Researcher: This site mixes exposed strand backbone, greasy side chains and charges of both signs, so a binder has to cover the nonpolar patches without leaving polar groups stranded. The target is a helix-turn-helix transcriptional regulator from Endozoicomonas atrinae, possibly just one domain of it, and the binder is a nanobody.

The target sequence is: MITVKGNKYELDCLQVTPRQAEFIILLAEGHSQRQIAAMNGVSYQAVTARLSVVKEKLQANNAVEIVAICFAEGWMRKIQEETHG

The starting nanobody is: EVQLVESGGGLVQPGGSLRLSCAASGFTSSYYRMAWFRQAPGKEREGVSGILTGVNVTYYADSVKGRFTISSDNAKNTVYLQMNSLRPEDTAVYYCARVRPNAFPLSPTENVLYWGKGTLVTVSS

This is the structural model for those sequences.
Amino acid sequence: MITVKGNKYELDCLQVTPRQAEFIILLAEGHSQRQIAAMNGVSYQAVTARLSVVKEKLQANNAVEIVAICFAEGWMRKIQEETHG
Amino acid sequence: EVQLVESGGGLVQPGGSLRLSCAASGFTSSYYRMAWFRQAPGKEREGVSGILTGVNVTYYADSVKGRFTISSDNAKNTVYLQMNSLRPEDTAVYYCARVRPNAFPLSPTENVLYWGKGTLVTVSS
């Protein structure tokens, strides 16, 4: 299993591939699909196609619901600083 | 030409720490993929951790999660692997790698553009 960490959130790749998880993390952190395409050196259509596979796998209607499902299932969470050292 | 030079390997006791460095030359992109792989004797080379620089999205194999931290210093064109709580099973040659822009670094045969020469890490009492 791979864990993908952004600046605010981390996602365990239990039901999604690590490349799918990168896109989900970036969406959750406020990046547009066009920005994600630029960061990855791919077309917008390639990002949309990859997210469509995730939508089908998770039975999500849109990218917002993908993010919501990942949080609700406990695969994604806020990165926490330790509260006790 | 892109060159990757690892440093920081050595002998350390279980529970110890090491910091590996990978100095890169020959590229200046804002977003690029670097990874650390390792290969223990008699085993296949495996992906350990990766980073998409610029936005600093990081990736960790389950075996190193919580113990290893990948980071980058783009001003120095250098990627680091901070290895804490080292175990004997972490003993391996560690390789820095430049990964294809549209790939994830866990498959070294198809996704790696350039390999470093490797640095040996030995964890032994």

How do they fit together?

Modeller: All structures and binding effects here are computed, reflecting how a prediction model judges the interface, and none is measured. Numbering runs sequentially along each chain, without an antibody scheme.

The binder's Thr58, Tyr60 and Asp62 pair backbone to backbone with the target's Lys5, Thr3 and Met1, while its Lys65 forms a salt bridge with target Asp12. The binder's three CDR loops reach a helical face bearing Pro18, Arg19, Glu22, Leu26, Met39 and Asn40, and CDR2 and CDR3 also rest on target Ile2.

Researcher: The first round is A103L, in CDR3, where the alanine only grazes target Arg19. What happens?

Modeller: The substitution is disfavored by the calculation, so the starting design remains the current lead. The variant cannot be placed with confidence, leaving no contacts to interpret. A branched side chain may be awkward beside the arginine, but that is a guess.

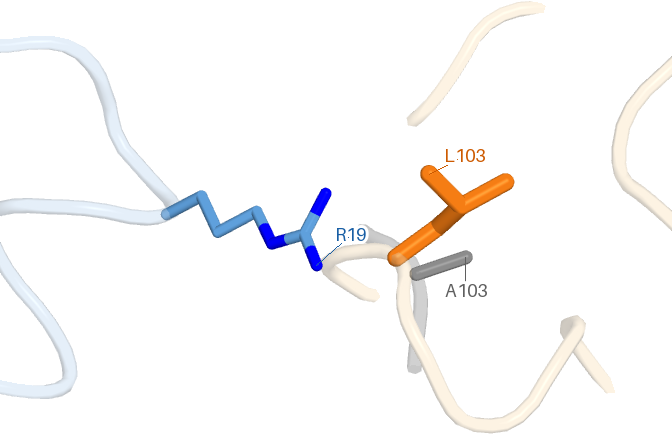
A103L is shown beside target Arg19, with the old side chain in gray, the new one in orange and the target in blue. Dashes in these pictures mark polar contacts in a single prediction; the text goes by what most predictions agree on, which may be fewer bonds.

Researcher: What about L106R? This CDR3 leucine rests against target Ile2.

Modeller: The calculation strongly disfavors it, and no reliable pose emerges. Isoleucine offers only hydrocarbon, so a likely reason is that arginine gives up a matched nonpolar contact and brings a charge that Ile2 cannot satisfy.

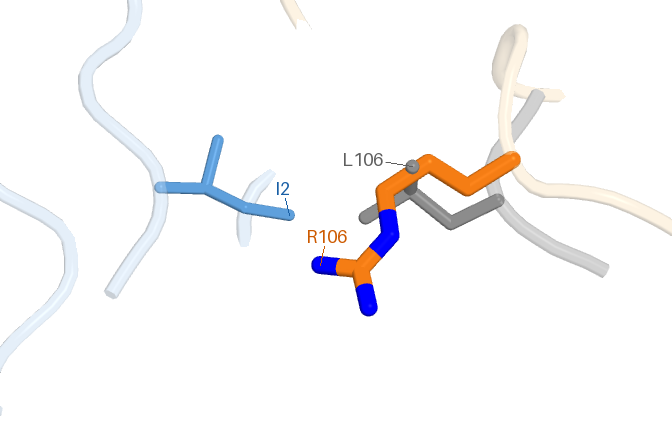
L106R is shown with target Ile2.

Researcher: Next is R33V/L106T. Arg33, in CDR1, has a salt bridge to target Glu22 and a hydrogen bond to Asn40, and Leu106 again starts on Ile2.

Modeller: This pair is heavily disfavored, with the binding mode left uncertain. Valine cannot make the arginine's polar contacts, and threonine is shorter and more polar than leucine. Either change could be responsible.

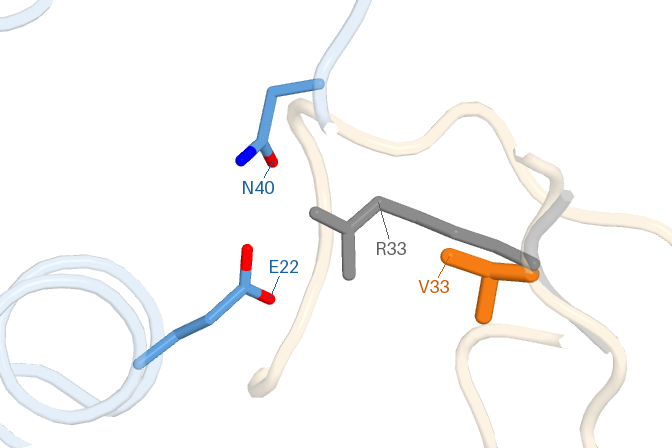
R33V is laid onto the earlier design's pose, with target Glu22 and Asn40.

Researcher: How does V55M/N56D fare in CDR2? Val55 lies against target Met39, and Asn56 brushes Lys5 and Asn7.

Modeller: It is disfavored by a wide margin, and the model settles on no trustworthy arrangement. Methionine is longer and more flexible than valine, and aspartate is costly to pull out of water. A nearby lysine evidently doesn't guarantee a gain from an acid, though the two effects cannot be separated.

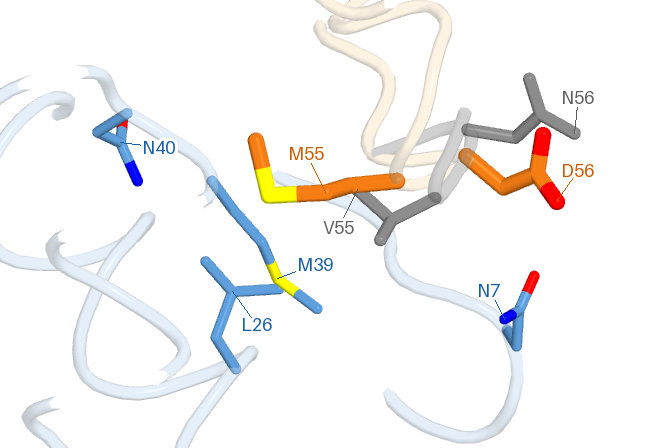
V55M/N56D is shown with target Asn7, Leu26, Met39 and Asn40.

Researcher: And N56L/A103V? Both old residues are marginal, with Asn56 near target Lys5 and Asn7, and Ala103 near Arg19.

Modeller: The calculation comes down hard against them and gives no dependable complex. Both put more hydrocarbon beside polar target residues, which may be a poor match. A position that makes little contact is not necessarily free to change.

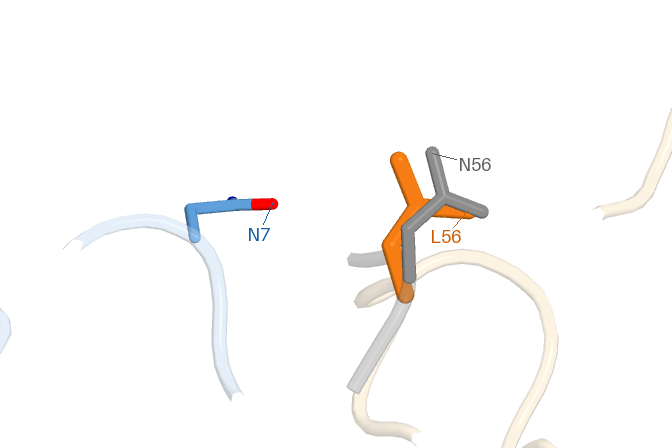
N56L is shown with target Asn7.

Researcher: Take L52M alone. This CDR2 leucine makes only glancing contact with target Glu22 and Met39.

Modeller: It is disfavored, so the starting design still leads. The pose is too uncertain to explain why. Leucine's branched shape might support the loop better than a flexible methionine does.

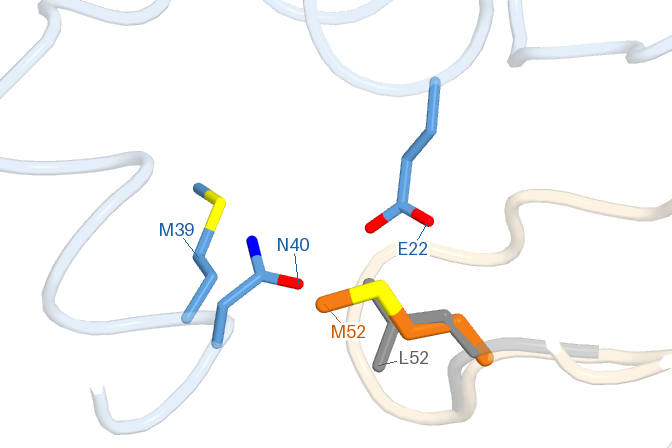
L52M is shown with target Glu22, Met39 and Asn40.

Researcher: Then comes F104E/T109N, both in CDR3. Phe104 sits on target Ile2 and Pro18, while Thr109 has no persistent contact.

Modeller: The pair is strongly favored by the calculation and becomes the current lead. Glu104 hydrogen-bonds to target Thr17 and the backbone of Arg19, lies along Arg19, and forms a salt bridge with Arg50. Elsewhere, binder Arg33 now packs against Arg19, Val57 meets Glu22, and the Pro101 backbone hydrogen-bonds to Arg19.

Arg19 lies near the start of a helix, where unpaired backbone NH groups often welcome a carboxylate. That makes glutamate the plausible driver. Asn109 still has no regular partner, but an indirect contribution cannot be excluded.

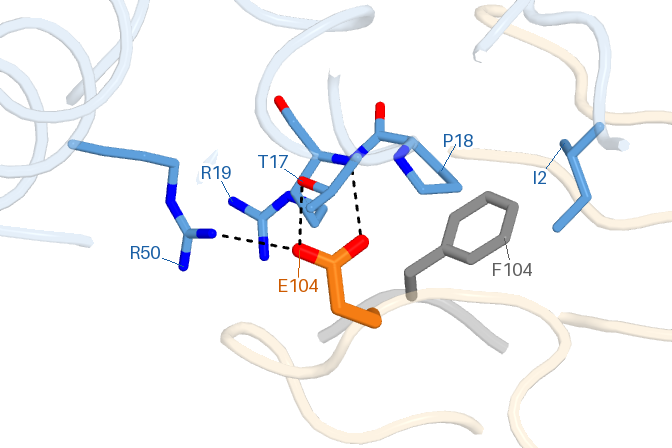
F104E is shown with target Ile2, Thr17, Pro18, Arg19 and Arg50.

Researcher: From that lead, what does R33Q/E104Y do? Arg33 bonds to target Glu22 and Asn40 while lying against the like-charged Arg19. Glu104 engages Thr17, Arg19 and Arg50.

Modeller: The result is sharply disfavored, with no credible pose. Tyrosine cannot reproduce the carboxylate's interactions, which fits the idea that this spot prefers an acid. Glutamine also removes the salt bridge to Glu22, however, so the cause is unresolved.

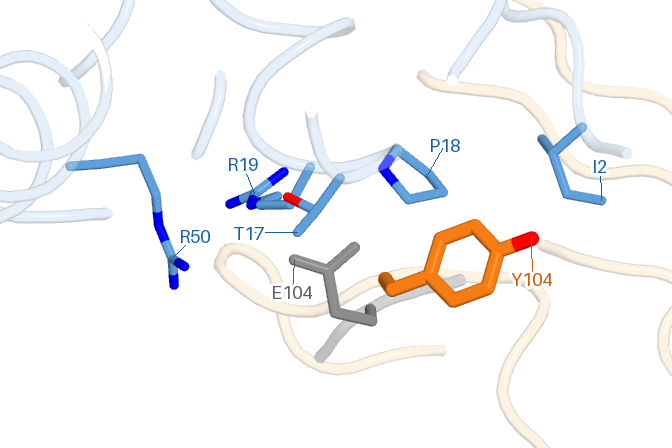
E104Y is shown with target Ile2, Thr17, Pro18, Arg19 and Arg50.

Researcher: Consider Y31L/P105L. Tyr31, in CDR1, leans on target Met39, and Pro105, in CDR3, on Pro18 and Arg19.

Modeller: The calculation disfavors this strongly. Neither leucine keeps a stable contact. Binder Arg33 loses its packing on Arg19 and its bond to Asn40, and Val57 leaves Glu22, although Asn102 gains contacts with target Val42 and Arg50. Such scattered changes suggest that the loops shift, perhaps because proline's ring was holding CDR3 in shape. Leu31 may contribute too.

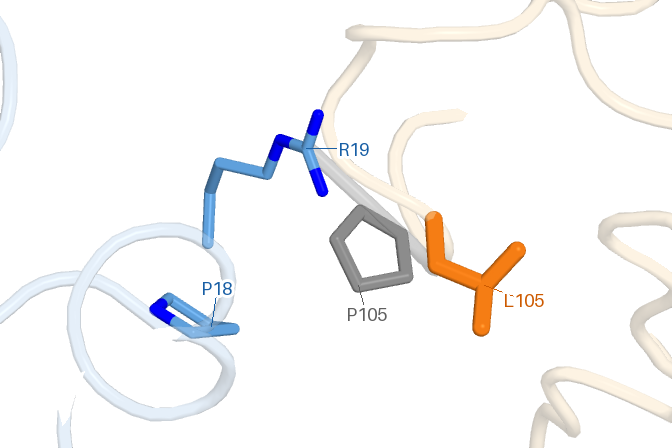
P105L is shown with target Pro18 and Arg19.

Researcher: What of V57Q/N102W? Val57, in CDR2, packs against target Glu22 and Leu26. Asn102, in CDR3, just skims Arg19, Val42 and Arg50.

Modeller: It is disfavored, again by a lot, and the model is unsure where the binder sits. Glutamine puts an amide into a nonpolar contact, and tryptophan may need more room than exists. Neither is examined alone.

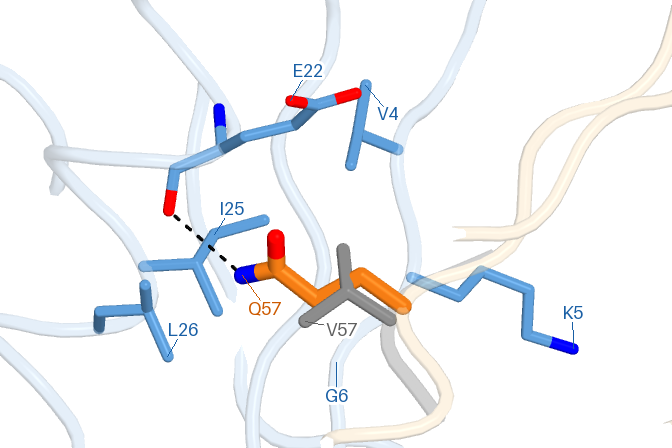
V57Q is shown with target Val4, Lys5, Gly6, Glu22, Ile25 and Leu26.

Researcher: This round is V55I/L106F, where Val55 contacts target Met39 and Leu106 contacts Ile2.

Modeller: The pair is strongly disfavored by the calculation. Yet Ile55 keeps Met39 and adds Leu26, while Phe106 stays on Ile2, so the contacts don't explain the drop. Keeping the same partners with larger side chains need not mean a better fit.

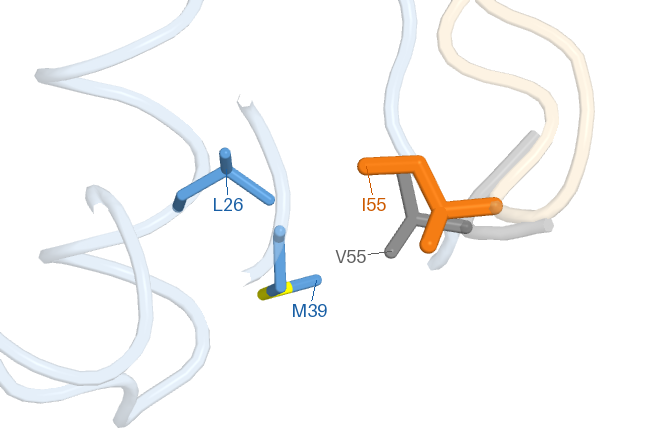
V55I is shown with target Leu26 and Met39.

Researcher: How about Y31N by itself? The tyrosine rests on target Met39.

Modeller: The calculation favors it, and it is carried forward as the current lead. Asn31 hydrogen-bonds to the backbone of Met39. Near the end of a helix, backbone carbonyls are often available, so a short amide may suit this position better than a ring lying on the side chain. With only one substitution, the predicted gain belongs to it.

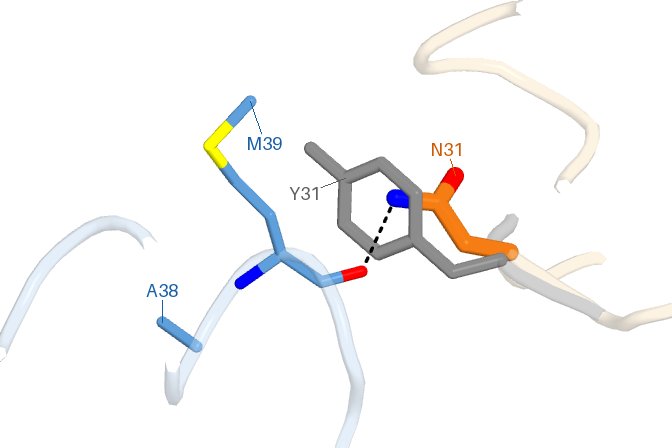
Y31N is shown with target Ala38 and Met39.

Researcher: Now V57I/P101N. Val57 touches target Glu22 and Leu26, and the Pro101 backbone hydrogen-bonds to Arg19.

Modeller: The calculation is essentially indifferent, and the lead is unchanged. Ile57 has the same partners as valine. Asn101 keeps the backbone bond and adds a hydrogen bond to the backbone of target Asn40. That bond may merely repay the cost of shedding water, or the two substitutions may offset each other.

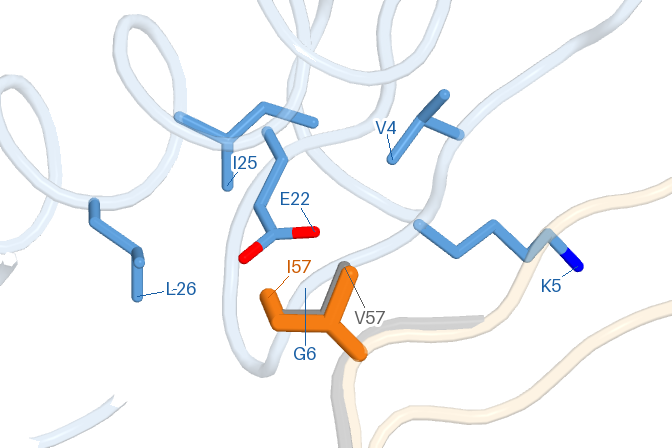
V57I is shown with target Val4, Lys5, Gly6, Glu22, Ile25 and Leu26.

Researcher: What happens with R33I/Y59F? Arg33 still bonds to target Glu22 and Asn40 and lies against Arg19. Tyr59, in CDR2, covers Ile2, Val4, Pro18 and Glu22, and hydrogen-bonds to that glutamate.

Modeller: These are favored by the calculation, and both enter the current lead. Ile33 has only slight contact with Arg19, while Phe59 packs on Val4, Pro18 and Arg19. Binder Leu52 now lies against Glu22, and Val55 takes up the Leu26 contact that Val57 loses.

Removing a positive charge beside Arg19 may relieve enough repulsion to outweigh the lost polar bonds, or the repacking may matter more. Neither substitution can take sole credit. The salt bridge is dispensable in this setting, which cautions against blaming its loss for the earlier results with valine and glutamine.

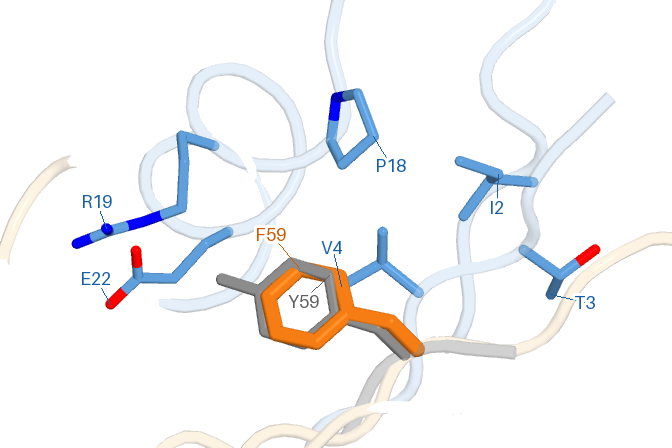
Y59F is shown with target Ile2, Thr3, Val4, Pro18, Arg19 and Glu22.

Researcher: And L52F/F59D? Leu52 now packs against target Arg19 and Glu22, and Phe59 against Val4, Pro18 and Arg19.

Modeller: That combination is heavily disfavored, and no convincing pose is found. Aspartate would replace a ring on a largely nonpolar patch with a charge not far from Glu22. Phenylalanine at 52 might also crowd the helix.

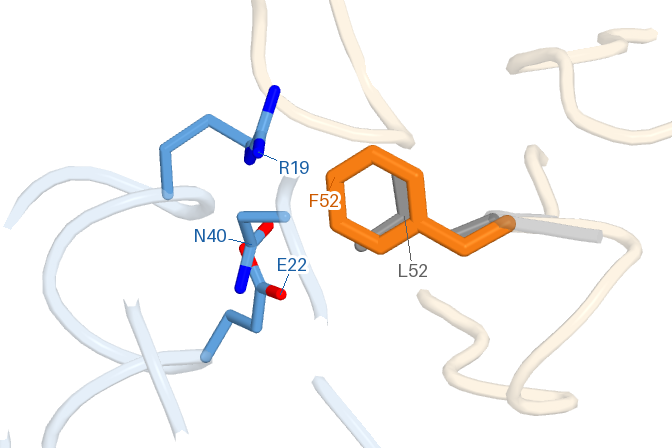
L52F is laid onto the earlier design's pose, with target Arg19, Glu22 and Asn40.

Researcher: What about P101A/E104D? In the current lead, Pro101 hardly reaches target Arg19. Glu104 lies along Arg19 and hydrogen-bonds to its backbone and to Thr17.

Modeller: The calculation strongly disfavors the pair and cannot position it reliably. Aspartate keeps the charge but is one methylene shorter, so it may fall short of those partners. Alanine could also loosen the loop, which leaves the length argument an inference.

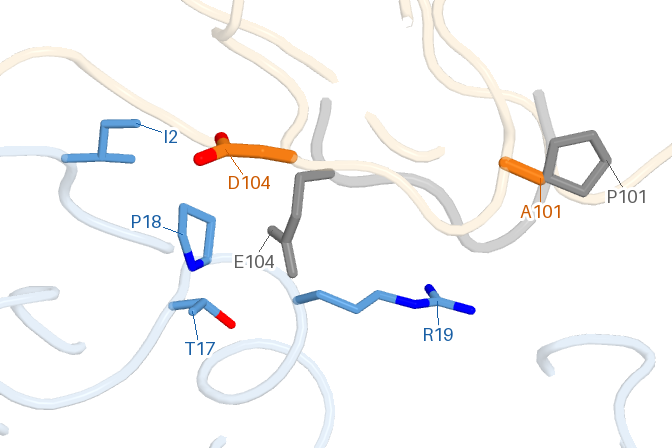
P101A/E104D is shown with target Ile2, Thr17, Pro18 and Arg19.

Researcher: And N56R, where the asparagine lightly touches target Lys5 and Asn7?

Modeller: It is neither favored nor disfavored, so the lead keeps asparagine. Arg56 only grazes Lys5 and probably points mostly into water, where its charge would matter little.

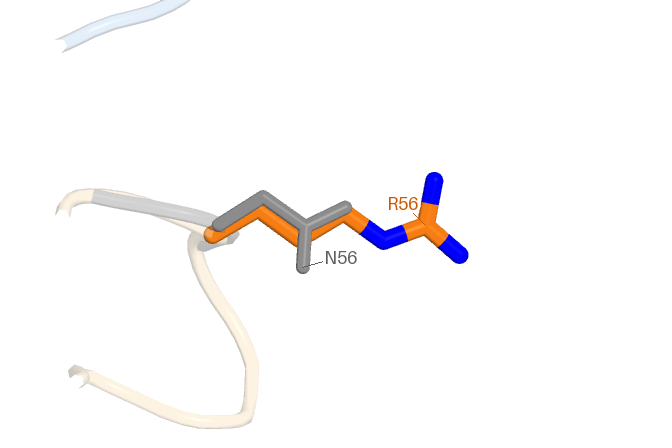
N56R is shown with no target residue close enough to be drawn.

Researcher: Which design is best overall?

Modeller: It is the one carrying Y31N/R33I/Y59F/F104E/T109N, which is strongly favored over the start and has a confidently predicted interface.

Its sequence is: EVQLVESGGGLVQPGGSLRLSCAASGFTSSNYIMAWFRQAPGKEREGVSGILTGVNVTFYADSVKGRFTISSDNAKNTVYLQMNSLRPEDTAVYYCARVRPNAEPLSPNENVLYWGKGTLVTVSS

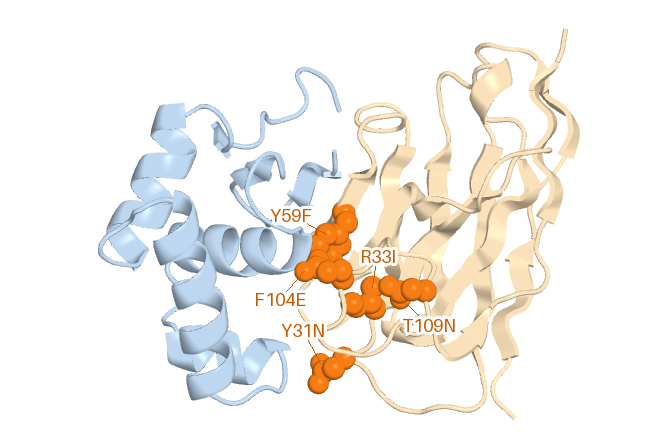
The whole final complex has the target in pale blue, the binder in pale orange and the side chains that differ from the start as orange spheres.

Researcher: So what does this target want from a binder?

Modeller: The predictions favor keeping the backbone pairing of binder Thr58, Tyr60 and Asp62 with the target's N-terminal segment, alongside the Lys65 salt bridge to Asp12, although none of these is varied. Beside that, they favor nonpolar binder residues: Phe59 on target Val4, Pro18 and Arg19, Leu52 and Val57 along Glu22, Val55 on Leu26 and Met39, and Leu106 on Ile2.

In CDR3, the favored arrangement has Glu104 reaching target Thr17 and the Arg19 backbone, flanked by a small Ala103 and by Pro105. In CDR1, it has an uncharged isoleucine at 33, paired with Phe59, and asparagine at 31. The bonds from Asn31 to Met39 and from Glu104 to Arg50 are not steady features of the final model, so neither looks essential.

The predictions argue against arginine at 106, leucine at 103 and methionine at 52. More tentatively, since the evidence comes from pairs, they discourage an acid at 59, a shorter acid or a ring at 104, losing Pro105, and adding bulk at 55 and 106 together.